The target is the CheW protein from Eubacteriales.

Target sequence: MNENRQDELQLVVFRLKEQTYGIDIGHVLEIIRATDITAIPGAPAFVEGVINLRGRVIPVIDLAHRLGLAPINISENTRIIIVEVGGATAGMMVDGVSEVLRLSRESIQPPPPMVAGVSAAYLQGIALVDERLIILMDATRVFRREEKEVLQELSRQVEERSAS

Starting minibinder sequence: MKTLIVELDNEHDGIYEFVAKDEDGNEIINIFLRDDDSDSKWLAFSELGLRDEDGELREFDSFEELAEAFKKEYDIELRRRKR

This is the structural model for those sequences.
């Protein structure tokens, strides 16, 4: 099964509202429960807060809100997908993680300008897997350059207060 | 050698989620089982990572093979909770 790995993409498959999304596992560090998120007064609206993951402070965003959808209502199924992009580490809060699966790169089609209310600017593509539409997120497009700097600064400030 | 206790945490949409916890109850490893009648696969997310050369998660045919990889590569024993 490994001979075609260059032709395939391994995805974390997750849900936002009624829609199924995927993100390239190469950007994913881990998946954790959405508990103990500490709100940061004065943080930008896209920032849900921070979490302490084994001594590391990681900023967390509400991914639905980031994409222009209604904010997530935290539940027992809510997960935070920890990603690393462009040197920044951040958590993306999602309604739930469904599975990890492999998808042929050739099955990925360009996204239309809007998919399920989400701009193609955030998307790598779309694919149909077992009659399910999977909306492929491009992790590198979730955050603008200036937003990555804001996220890194928030983590640094909180860590400095805890260390000193 | 560190021993982590693996417990079923959730079952959702045909996926079984297990969590490996240390003695203090900290969740260290997330383990997924996709239970397919013909081809069940086990895989793990952790800071340590069982990833191949392409950065993708390695898939195992059984819990025992997954556990052996952690023992061999990280000196971690995964022990399923028994009652």
């Amino acid at each position: 099964m490994n001979e075609n790995r260059q032709d395939e993409l391994q995805l974390v498959v997750f849900r936002l509202k009624e829609q199924t999304y995927g993100i390239d596992i190469g950007h994913v560090l881990e998946i954790i429960r959405a508990t103990d998120i500490t709100a940061i007064p004065g943080a930008p609206a896209f920032v849900e807060g921070v979490i302490n993951l084994r001594g590391r402070v990681i900023p967390v965003i509400d991914l639905a809100h980031r994409l222009g959808l209604a904010p997530i209502n935290i539940s027992e199924n809510t997960r935070i997908i920890i990603v690393e992009v462009g040197g920044a580490t951040a958590g993306m809060m999602v309604d739930g993680v469904s599975e990890v699966l492999r998808l042929s790169r050739e099955s990925i089609q360009p996204p239309p300008p809007m998919v399920a209310g989400v701009s193609a600017a955030y998307l790598q593509g779309i694919a149909l897997v077992d009659e399910r539409l999977i909306i492929l997120m491009d992790a590198t497009r979730v955050f603008r350059r200036e937003e990555k700097e804001v996220l890194q600064e928030l983590s640094r400030q909180v860590e400095e207060r805890s260390a000193s | 050698m560190k021993t982590l206790i693996v417990e079923l945490d959730n079952e959702h949409d045909g996926i079984y989620e297990f969590v490996a916890k240390d003695e203090d109850g900290n969740e260290i490893i997330n383990i997924f089982l996709r239970d397919d009648d013909s081809d069940s696969k086990w895989l793990a997310f952790s800071e340590l990572g069982l990833r191949d050369e392409d950065g993708e998660l390695r898939e195992f045919d059984s819990f025992e093979e997954l556990a052996e990889a952690f023992k061999k590569e990280y000196d971690i024993e995964l022990r399923r909770r028994k009652r």

Every structure and outcome here comes from computation, and none was measured in an assay.

## Variant 1: N30H+L57H

Binder N30 lies in strand 3 and L57 in a loop. The starting design, which is the first baseline, has no reliable pose on the target, so their contacts are unknown. Would N30H+L57H likely compromise the binder's hold?

Prediction: Yes, the modelled hold weakens, and the baseline stays. The variant cannot be placed reliably either, so no contacts explain the loss or show which histidine is responsible.

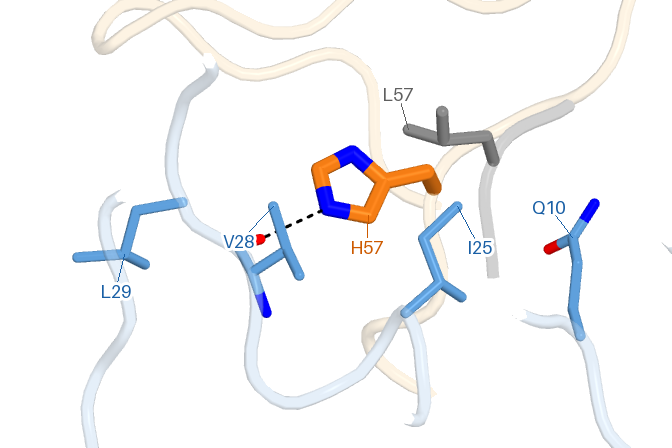
Binder swap L57H, with the old side chain in gray, the new one in orange, and target Q10, I25, V28 and L29 in blue. Here and below, any dashes link polar atoms that lie close in one sampled model; the description keeps to bonds found in a majority of the models.

## Variant 2: D13E

D13 sits in a binder loop and has no known partner. Does D13E weaken or strengthen the predicted association with the target?

Prediction: It does neither, and the swap is not kept. The pose remains uncertain. Glutamate preserves the negative charge while adding a methylene, a small change that a loop may easily absorb.

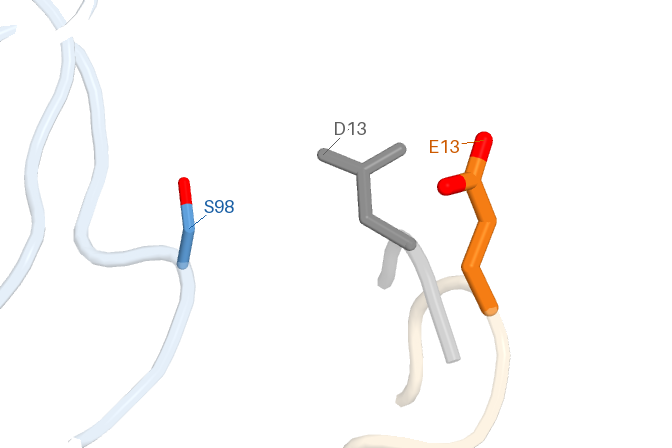
Binder swap D13E, shown with target S98.

## Variant 3: R51K

R51 is another binder loop residue whose contacts cannot be assigned in the baseline. Is R51K expected to be affinity-enhancing, affinity-reducing or neutral?

Prediction: Affinity-reducing, so R51 stays. There is no dependable pose to explain why. Because lysine is also positive, the loss suggests that arginine's reach or its broad, hydrogen-bonding guanidinium group matters beyond charge alone.

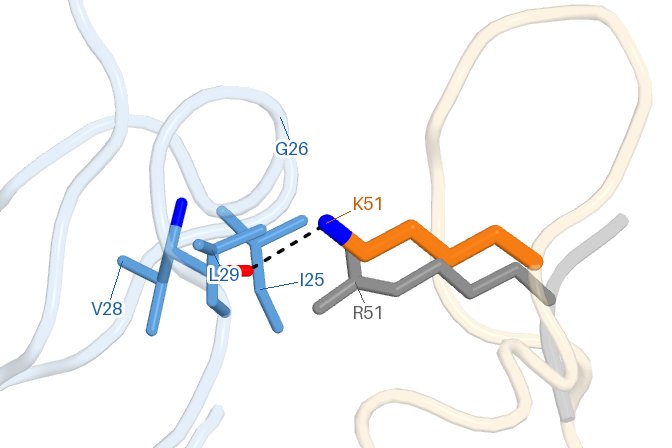
Binder swap R51K, shown with target I25, G26, V28 and L29.

## Variant 4: E56N

Binder E56, in a loop with no established contacts, becomes a shorter, neutral amide. Is the E56N variant predicted to bind more strongly?

Prediction: No, it appears comparable, and the baseline is unchanged. N56 rests against Q10 on a target strand, but that contact brings no evident advantage.

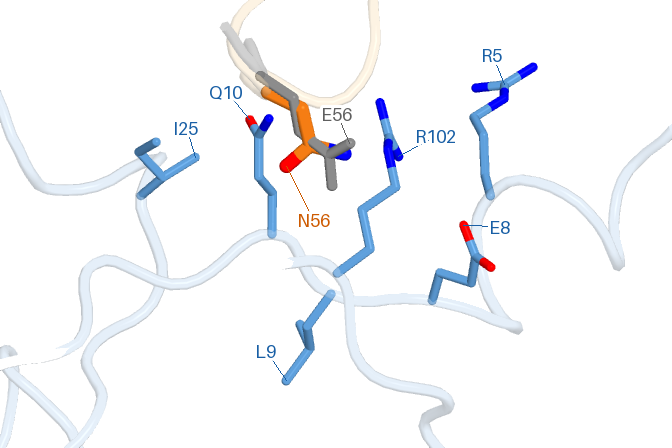
Binder swap E56N, shown with target residues including R5, Q10, I25 and R102.

## Variant 5: D9F+I15L

Binder D9 is in strand 1 and I15 in strand 2, both without known partners. In terms of predicted binding, is D9F+I15L an improvement or a regression?

Prediction: An improvement, and both swaps enter the baseline. The binder now takes a defined pose, with F9 against target R33 and L15 against target E99. An aromatic ring can lie along an arginine side chain, and leucine branches differently from isoleucine, so either may fit the target's strands better. Their contributions cannot be separated.

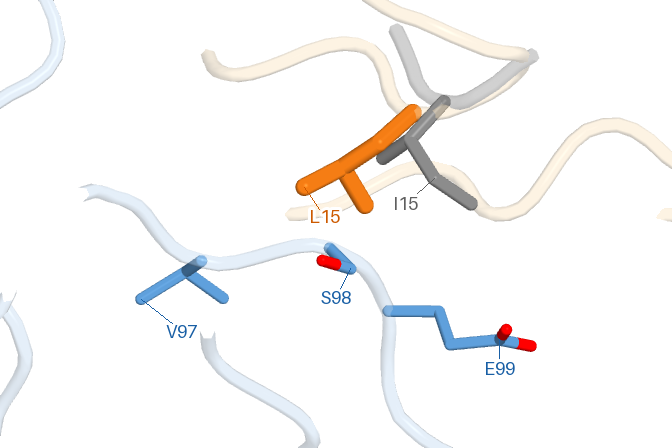
Binder swap I15L, shown with target V97, S98 and E99.

## Variant 6: E17Q+E56Q

E17, in binder strand 2, forms a salt bridge with target R79. Binder loop residue E56 pairs with target R5 and R102 and lies against Q10 and I25. Is E17Q+E56Q expected to bind worse than the baseline?

Prediction: Yes, far worse, and both glutamates stay. The pose becomes uncertain. Glutamine has nearly the shape of glutamate without its charge, so lost attraction to the target's arginines is a likely cause, at either position or both.

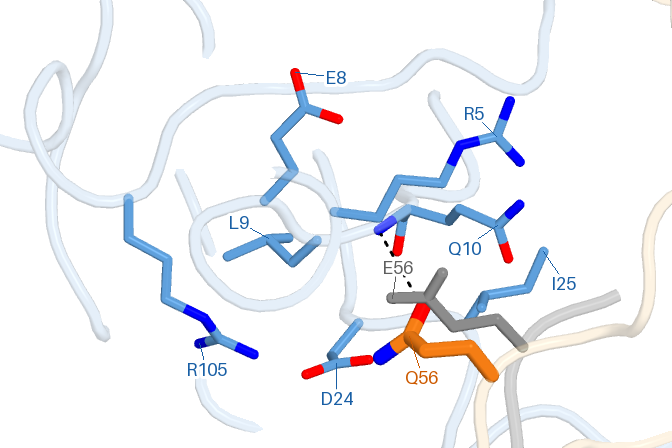
Binder swap E56Q, shown with target residues including R5, Q10 and I25.

## Variant 7: E17G

This swap removes only the binder's E17 side chain, the partner of target R79. Would E17G likely compromise the hold on the target?

Prediction: Yes, severely, and the swap is dropped. No reliable pose remains. The result shows that position 17 matters on its own, probably through the salt bridge, though flexible glycine may also destabilize strand 2.

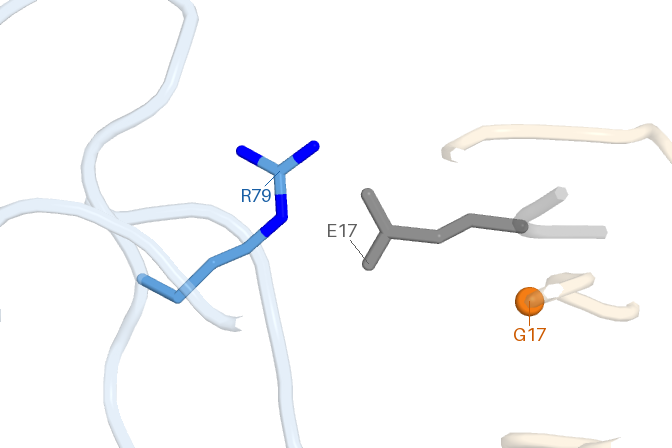
Binder swap E17G, shown with target R79.

## Variant 8: E27Q+E59D

Both positions are in binder loops. E27 makes a salt bridge with target R33, and its backbone hydrogen-bonds to target R54. E59 hydrogen-bonds to target Q10 and pairs with target R102. Does E27Q+E59D weaken or strengthen the modelled association?

Prediction: It weakens it greatly, so the baseline stands. The binder has no settled placement. Q27 lacks the charge for a salt bridge, while D59 keeps its charge but may fall short of its partners. Either could account for the loss.

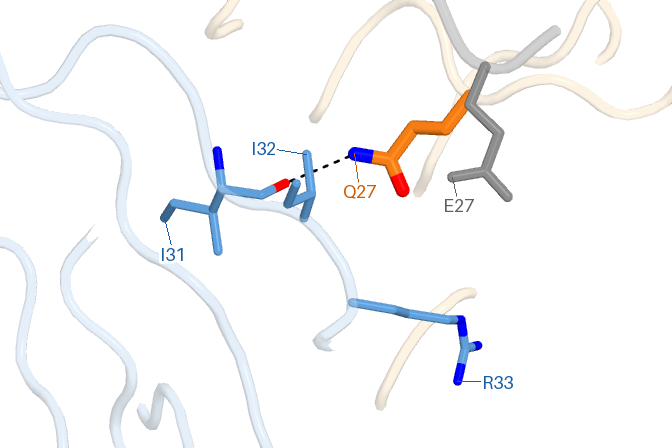
Binder swap E27Q, shown with target I31, I32 and R33.

## Variant 9: E27Y+D54Q

Binder E27, the partner of target R33 and R54, becomes aromatic. Binder loop residue D54, which only grazes target R5, becomes neutral. Should E27Y+D54Q be classed as enhancing, reducing or preserving predicted affinity?

Prediction: Strongly reducing, and neither swap is kept. The new contacts cannot be assigned. Since D54 has so little contact, the missing charge at binder position 27 is the likelier cause. That agrees with variant 8, although neither variant isolates it.

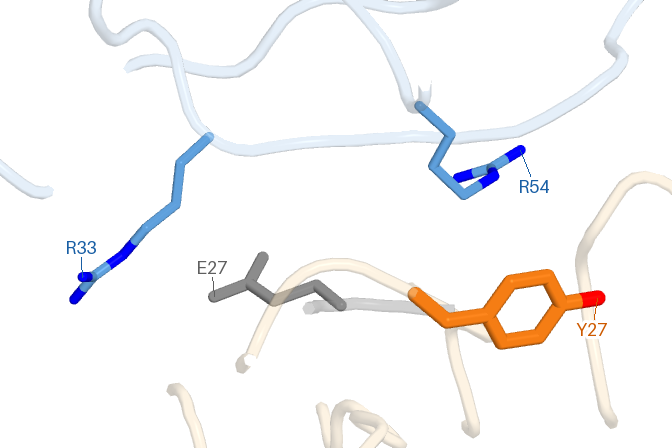
Binder swap E27Y, shown with target R33 and R54.

## Variant 10: N26L+F45I

Binder loop residue N26 has no persistent contact with the target. F45, in binder strand 4, lies against target V12, I25, V28, E30 and I31. Is N26L+F45I predicted to bind more strongly?

Prediction: Yes, it appears to, and it becomes the baseline. L26 leans on target R54, while I45 retains only target E30 and I31. Binder S46 now meets target E30, and binder E47 loses its packing against target R56. Leucine may suit the aliphatic stem of R54, or the smaller residue at 45 may let its neighbors settle better. Neither swap can be credited alone.

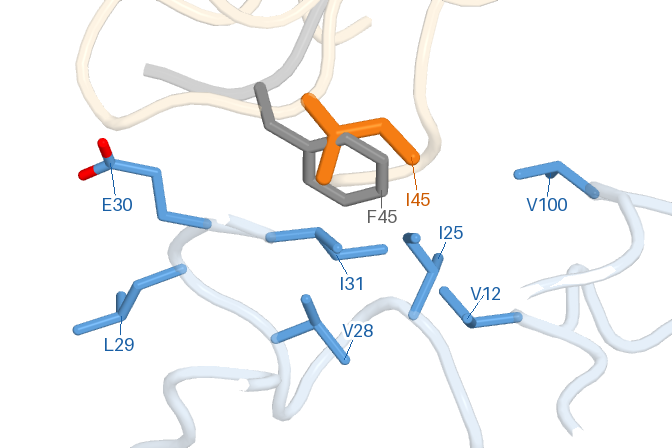
Binder swap F45I, shown with target residues including V12, I25, V28, E30 and I31.

## Variant 11: F9N+R34M

Binder F9 rests on target R33, and R34, in binder strand 3, forms a salt bridge with target E99. For computed binding, is F9N+R34M an improvement or a regression?

Prediction: A large regression, leaving the baseline in place. The pose is no longer dependable. Small, polar asparagine may fail to replace the ring's packing, and methionine offers little hydrogen bonding at position 34. The paired swaps do not establish that the salt bridge itself is needed.

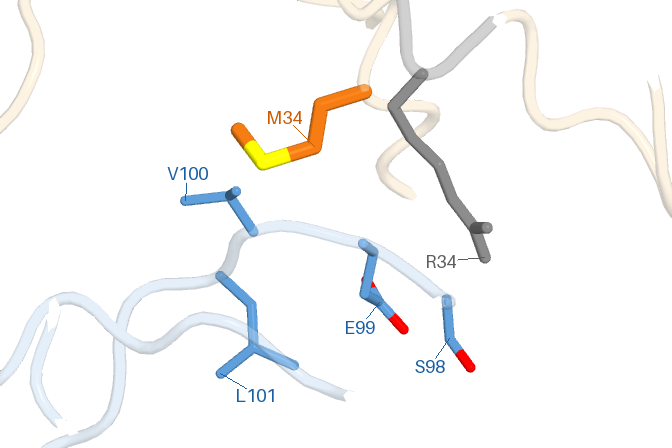
Binder swap R34M, laid onto the baseline's pose, with target S98, E99, V100 and L101.

## Variant 12: L26F+S46H

In the binder's loops, L26 touches target R54 and S46 touches target E30. Is L26F+S46H expected to be worse at binding than the baseline?

Prediction: Yes, much worse, and it is set aside. Neither new ring can be located reliably on the target. Both swaps add bulk where the proteins already meet, so crowding at one or both sites is plausible.

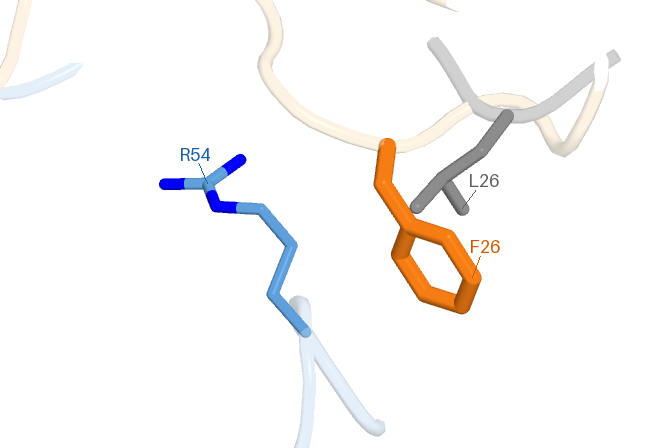
Binder swap L26F, shown with target R54.

## Variant 13: E47D

Binder loop residue E47 forms salt bridges with target R54 and R56, while lying close to the like-charged target E30. Would E47D likely compromise the binder's hold?

Prediction: Yes, the hold probably loosens sharply, so E47 stays. The variant lacks a clear pose despite keeping its charge. Glutamate's extra length may be needed to reach the arginines while keeping its carboxylate tolerably far from target E30.

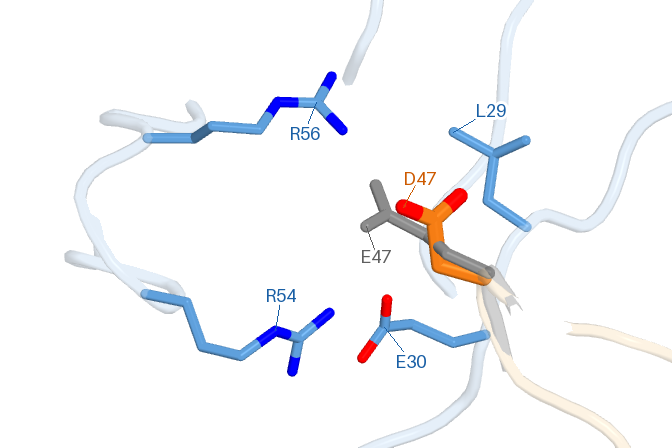
Binder swap E47D, shown with target L29, E30, R54 and R56.

## Variant 14: E17Q+E47Q

Binder E17 pairs with target R79, and binder E47 with target R54 and R56, near the target's acidic E30. Does E17Q+E47Q weaken or strengthen the predicted association?

Prediction: It weakens it greatly, and the baseline is retained. No trustworthy pose emerges. Any relief from repulsion by target E30 seems to be outweighed by lost salt bridges, though the cost of E47Q alone is unknown.

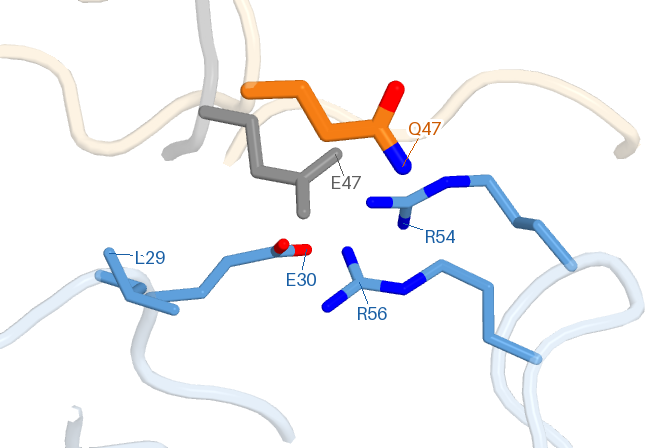
Binder swap E47Q, laid onto the baseline's pose, with target L29, E30, R54 and R56.

## Variant 15: I28R+L57E

I28, in binder strand 3, just brushes target R54. Binder L57 sits against I25 on a target helix, and its backbone hydrogen-bonds to target Q10. Is I28R+L57E expected to be affinity-enhancing, affinity-reducing or neutral?

Prediction: Sharply affinity-reducing, and both swaps are dropped. With the pose unresolved, the reasons are inferred. Binder R28 could repel target R54, and E57 would bring a charge to the nonpolar target I25. Variant 1 also fares worse without L57, but it too includes a second swap.

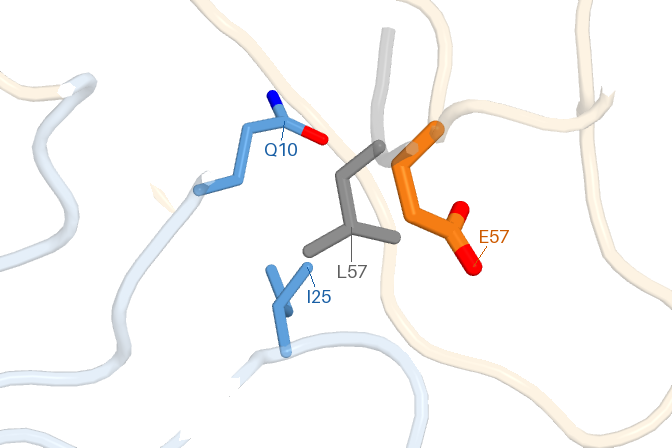
Binder swap L57E, shown with target Q10 and I25.

## Variant 16: N10E+S46Y

N10, in binder strand 1, makes only glancing contact with target N77 and R79. Binder S46 lies against target E30. Is N10E+S46Y predicted to bind more strongly?

Prediction: No, it appears to bind far more weakly, and the baseline stands. There is no firm pose to show whether E10 reaches target R79. As in variant 12, a ring replaces the small serine, suggesting limited room at position 46 without proving it.

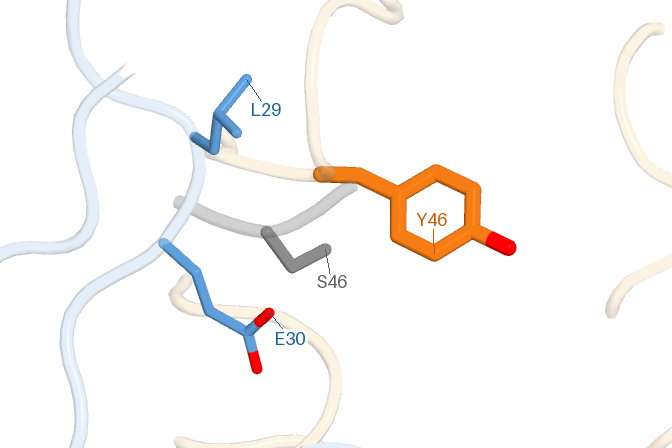
Binder swap S46Y, shown with target L29 and E30.

## Variant 17: R34Q

Binder R34, salt-bridged to target E99, becomes a shorter, neutral amide. Is R34Q expected to bind worse than the baseline?

Prediction: No, it is far better, and it becomes the baseline. Q34 lies against target E99 and V100 and hydrogen-bonds to the V100 backbone. Binder F32 also gains contact with V100, while binder S46 loses its contact with target E30. A backbone hydrogen bond and closer packing along this target strand seem to be worth more than the charge pair they replace.

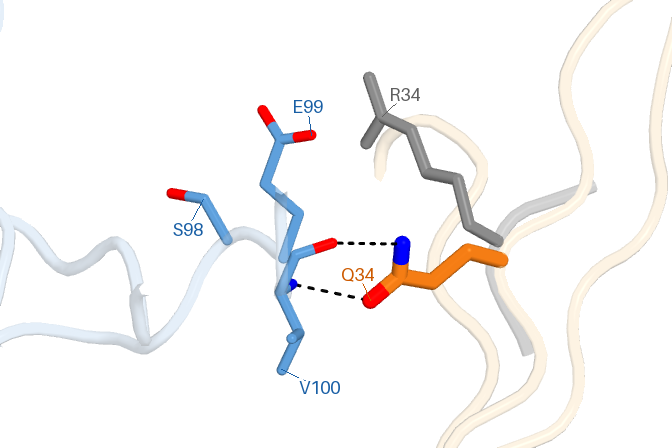
Binder swap R34Q, shown with target S98, E99 and V100.

## Variant 18: F9Y+E17R

Binder F9 lies along target R33, and binder E17 pairs with target R79. In modelled binding, is F9Y+E17R an improvement or a regression?

Prediction: A large regression, so neither swap is carried forward. The binder loses its defined pose. R17 would face another positive charge at target R79, a likely cause given the losses with every other swap at position 17. A cost from the tyrosine hydroxyl cannot be excluded.

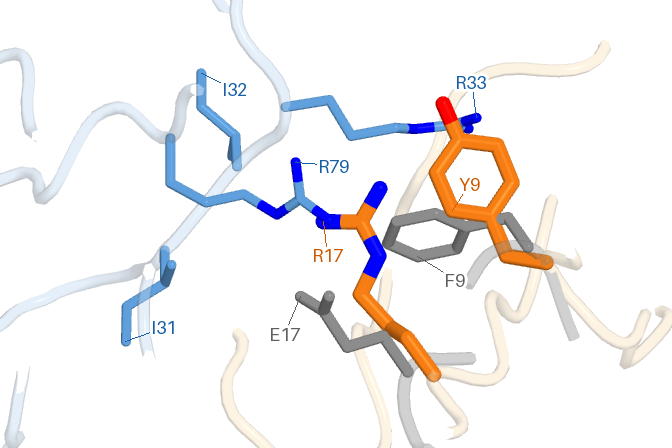
Binder swaps F9Y+E17R, laid onto the baseline's pose, with target I31, I32, R33 and R79.

## The overall best design

Variant 17 ranks highest. It carries D9F+I15L+N26L+R34Q+F45I, has a confidently modelled interface, and is predicted to bind far better than the start.

Final sequence: MKTLIVELFNEHDGLYEFVAKDEDGLEIINIFLQDDDSDSKWLAISELGLRDEDGELREFDSFEELAEAFKKEYDIELRRRKR

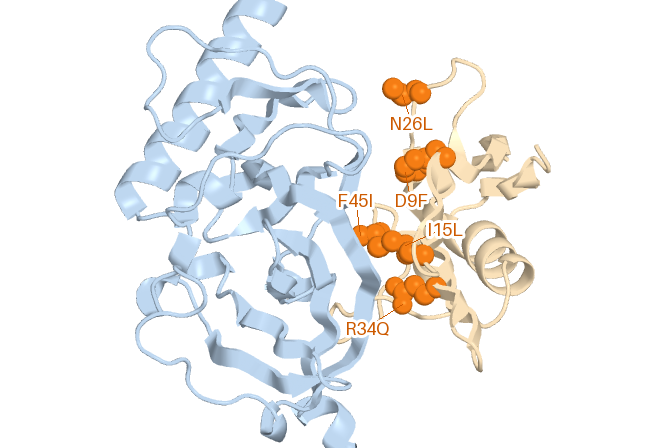
The whole final complex, with the target in pale blue, the binder in pale orange, and side chains that differ from the start as orange spheres.

## What this target wants from a binder

The predictions favor glutamates facing the target's arginines. In the final model, binder E17 pairs with target R79, E27 with target R33, E47 with target R56, and E56 and E59 with target R102. Single swaps support E17 and E47 most directly.

They also favor nonpolar packing, with binder F9 on target R33, L15 on target S98, L26 on target R54, I45 on target E30 and I31, F32 and L43 on target V100, and L57 on target I25. Where the target's backbone is accessible, polar side chains suit it: Q34 bonds to target V100, N30 to target I31, and R51 to target I25 and V28. Those last bonds may explain why lysine is a poorer choice at 51.

The predictions argue against removing or reversing the paired negative charges, and against assuming that swaps such as E47D or R51K are harmless. More tentatively, they disfavor rings at binder positions 26 and 46 and charges at 28 and 57. A salt bridge is not always the best option, however: at binder position 34 they prefer a neutral glutamine that reaches the target's backbone.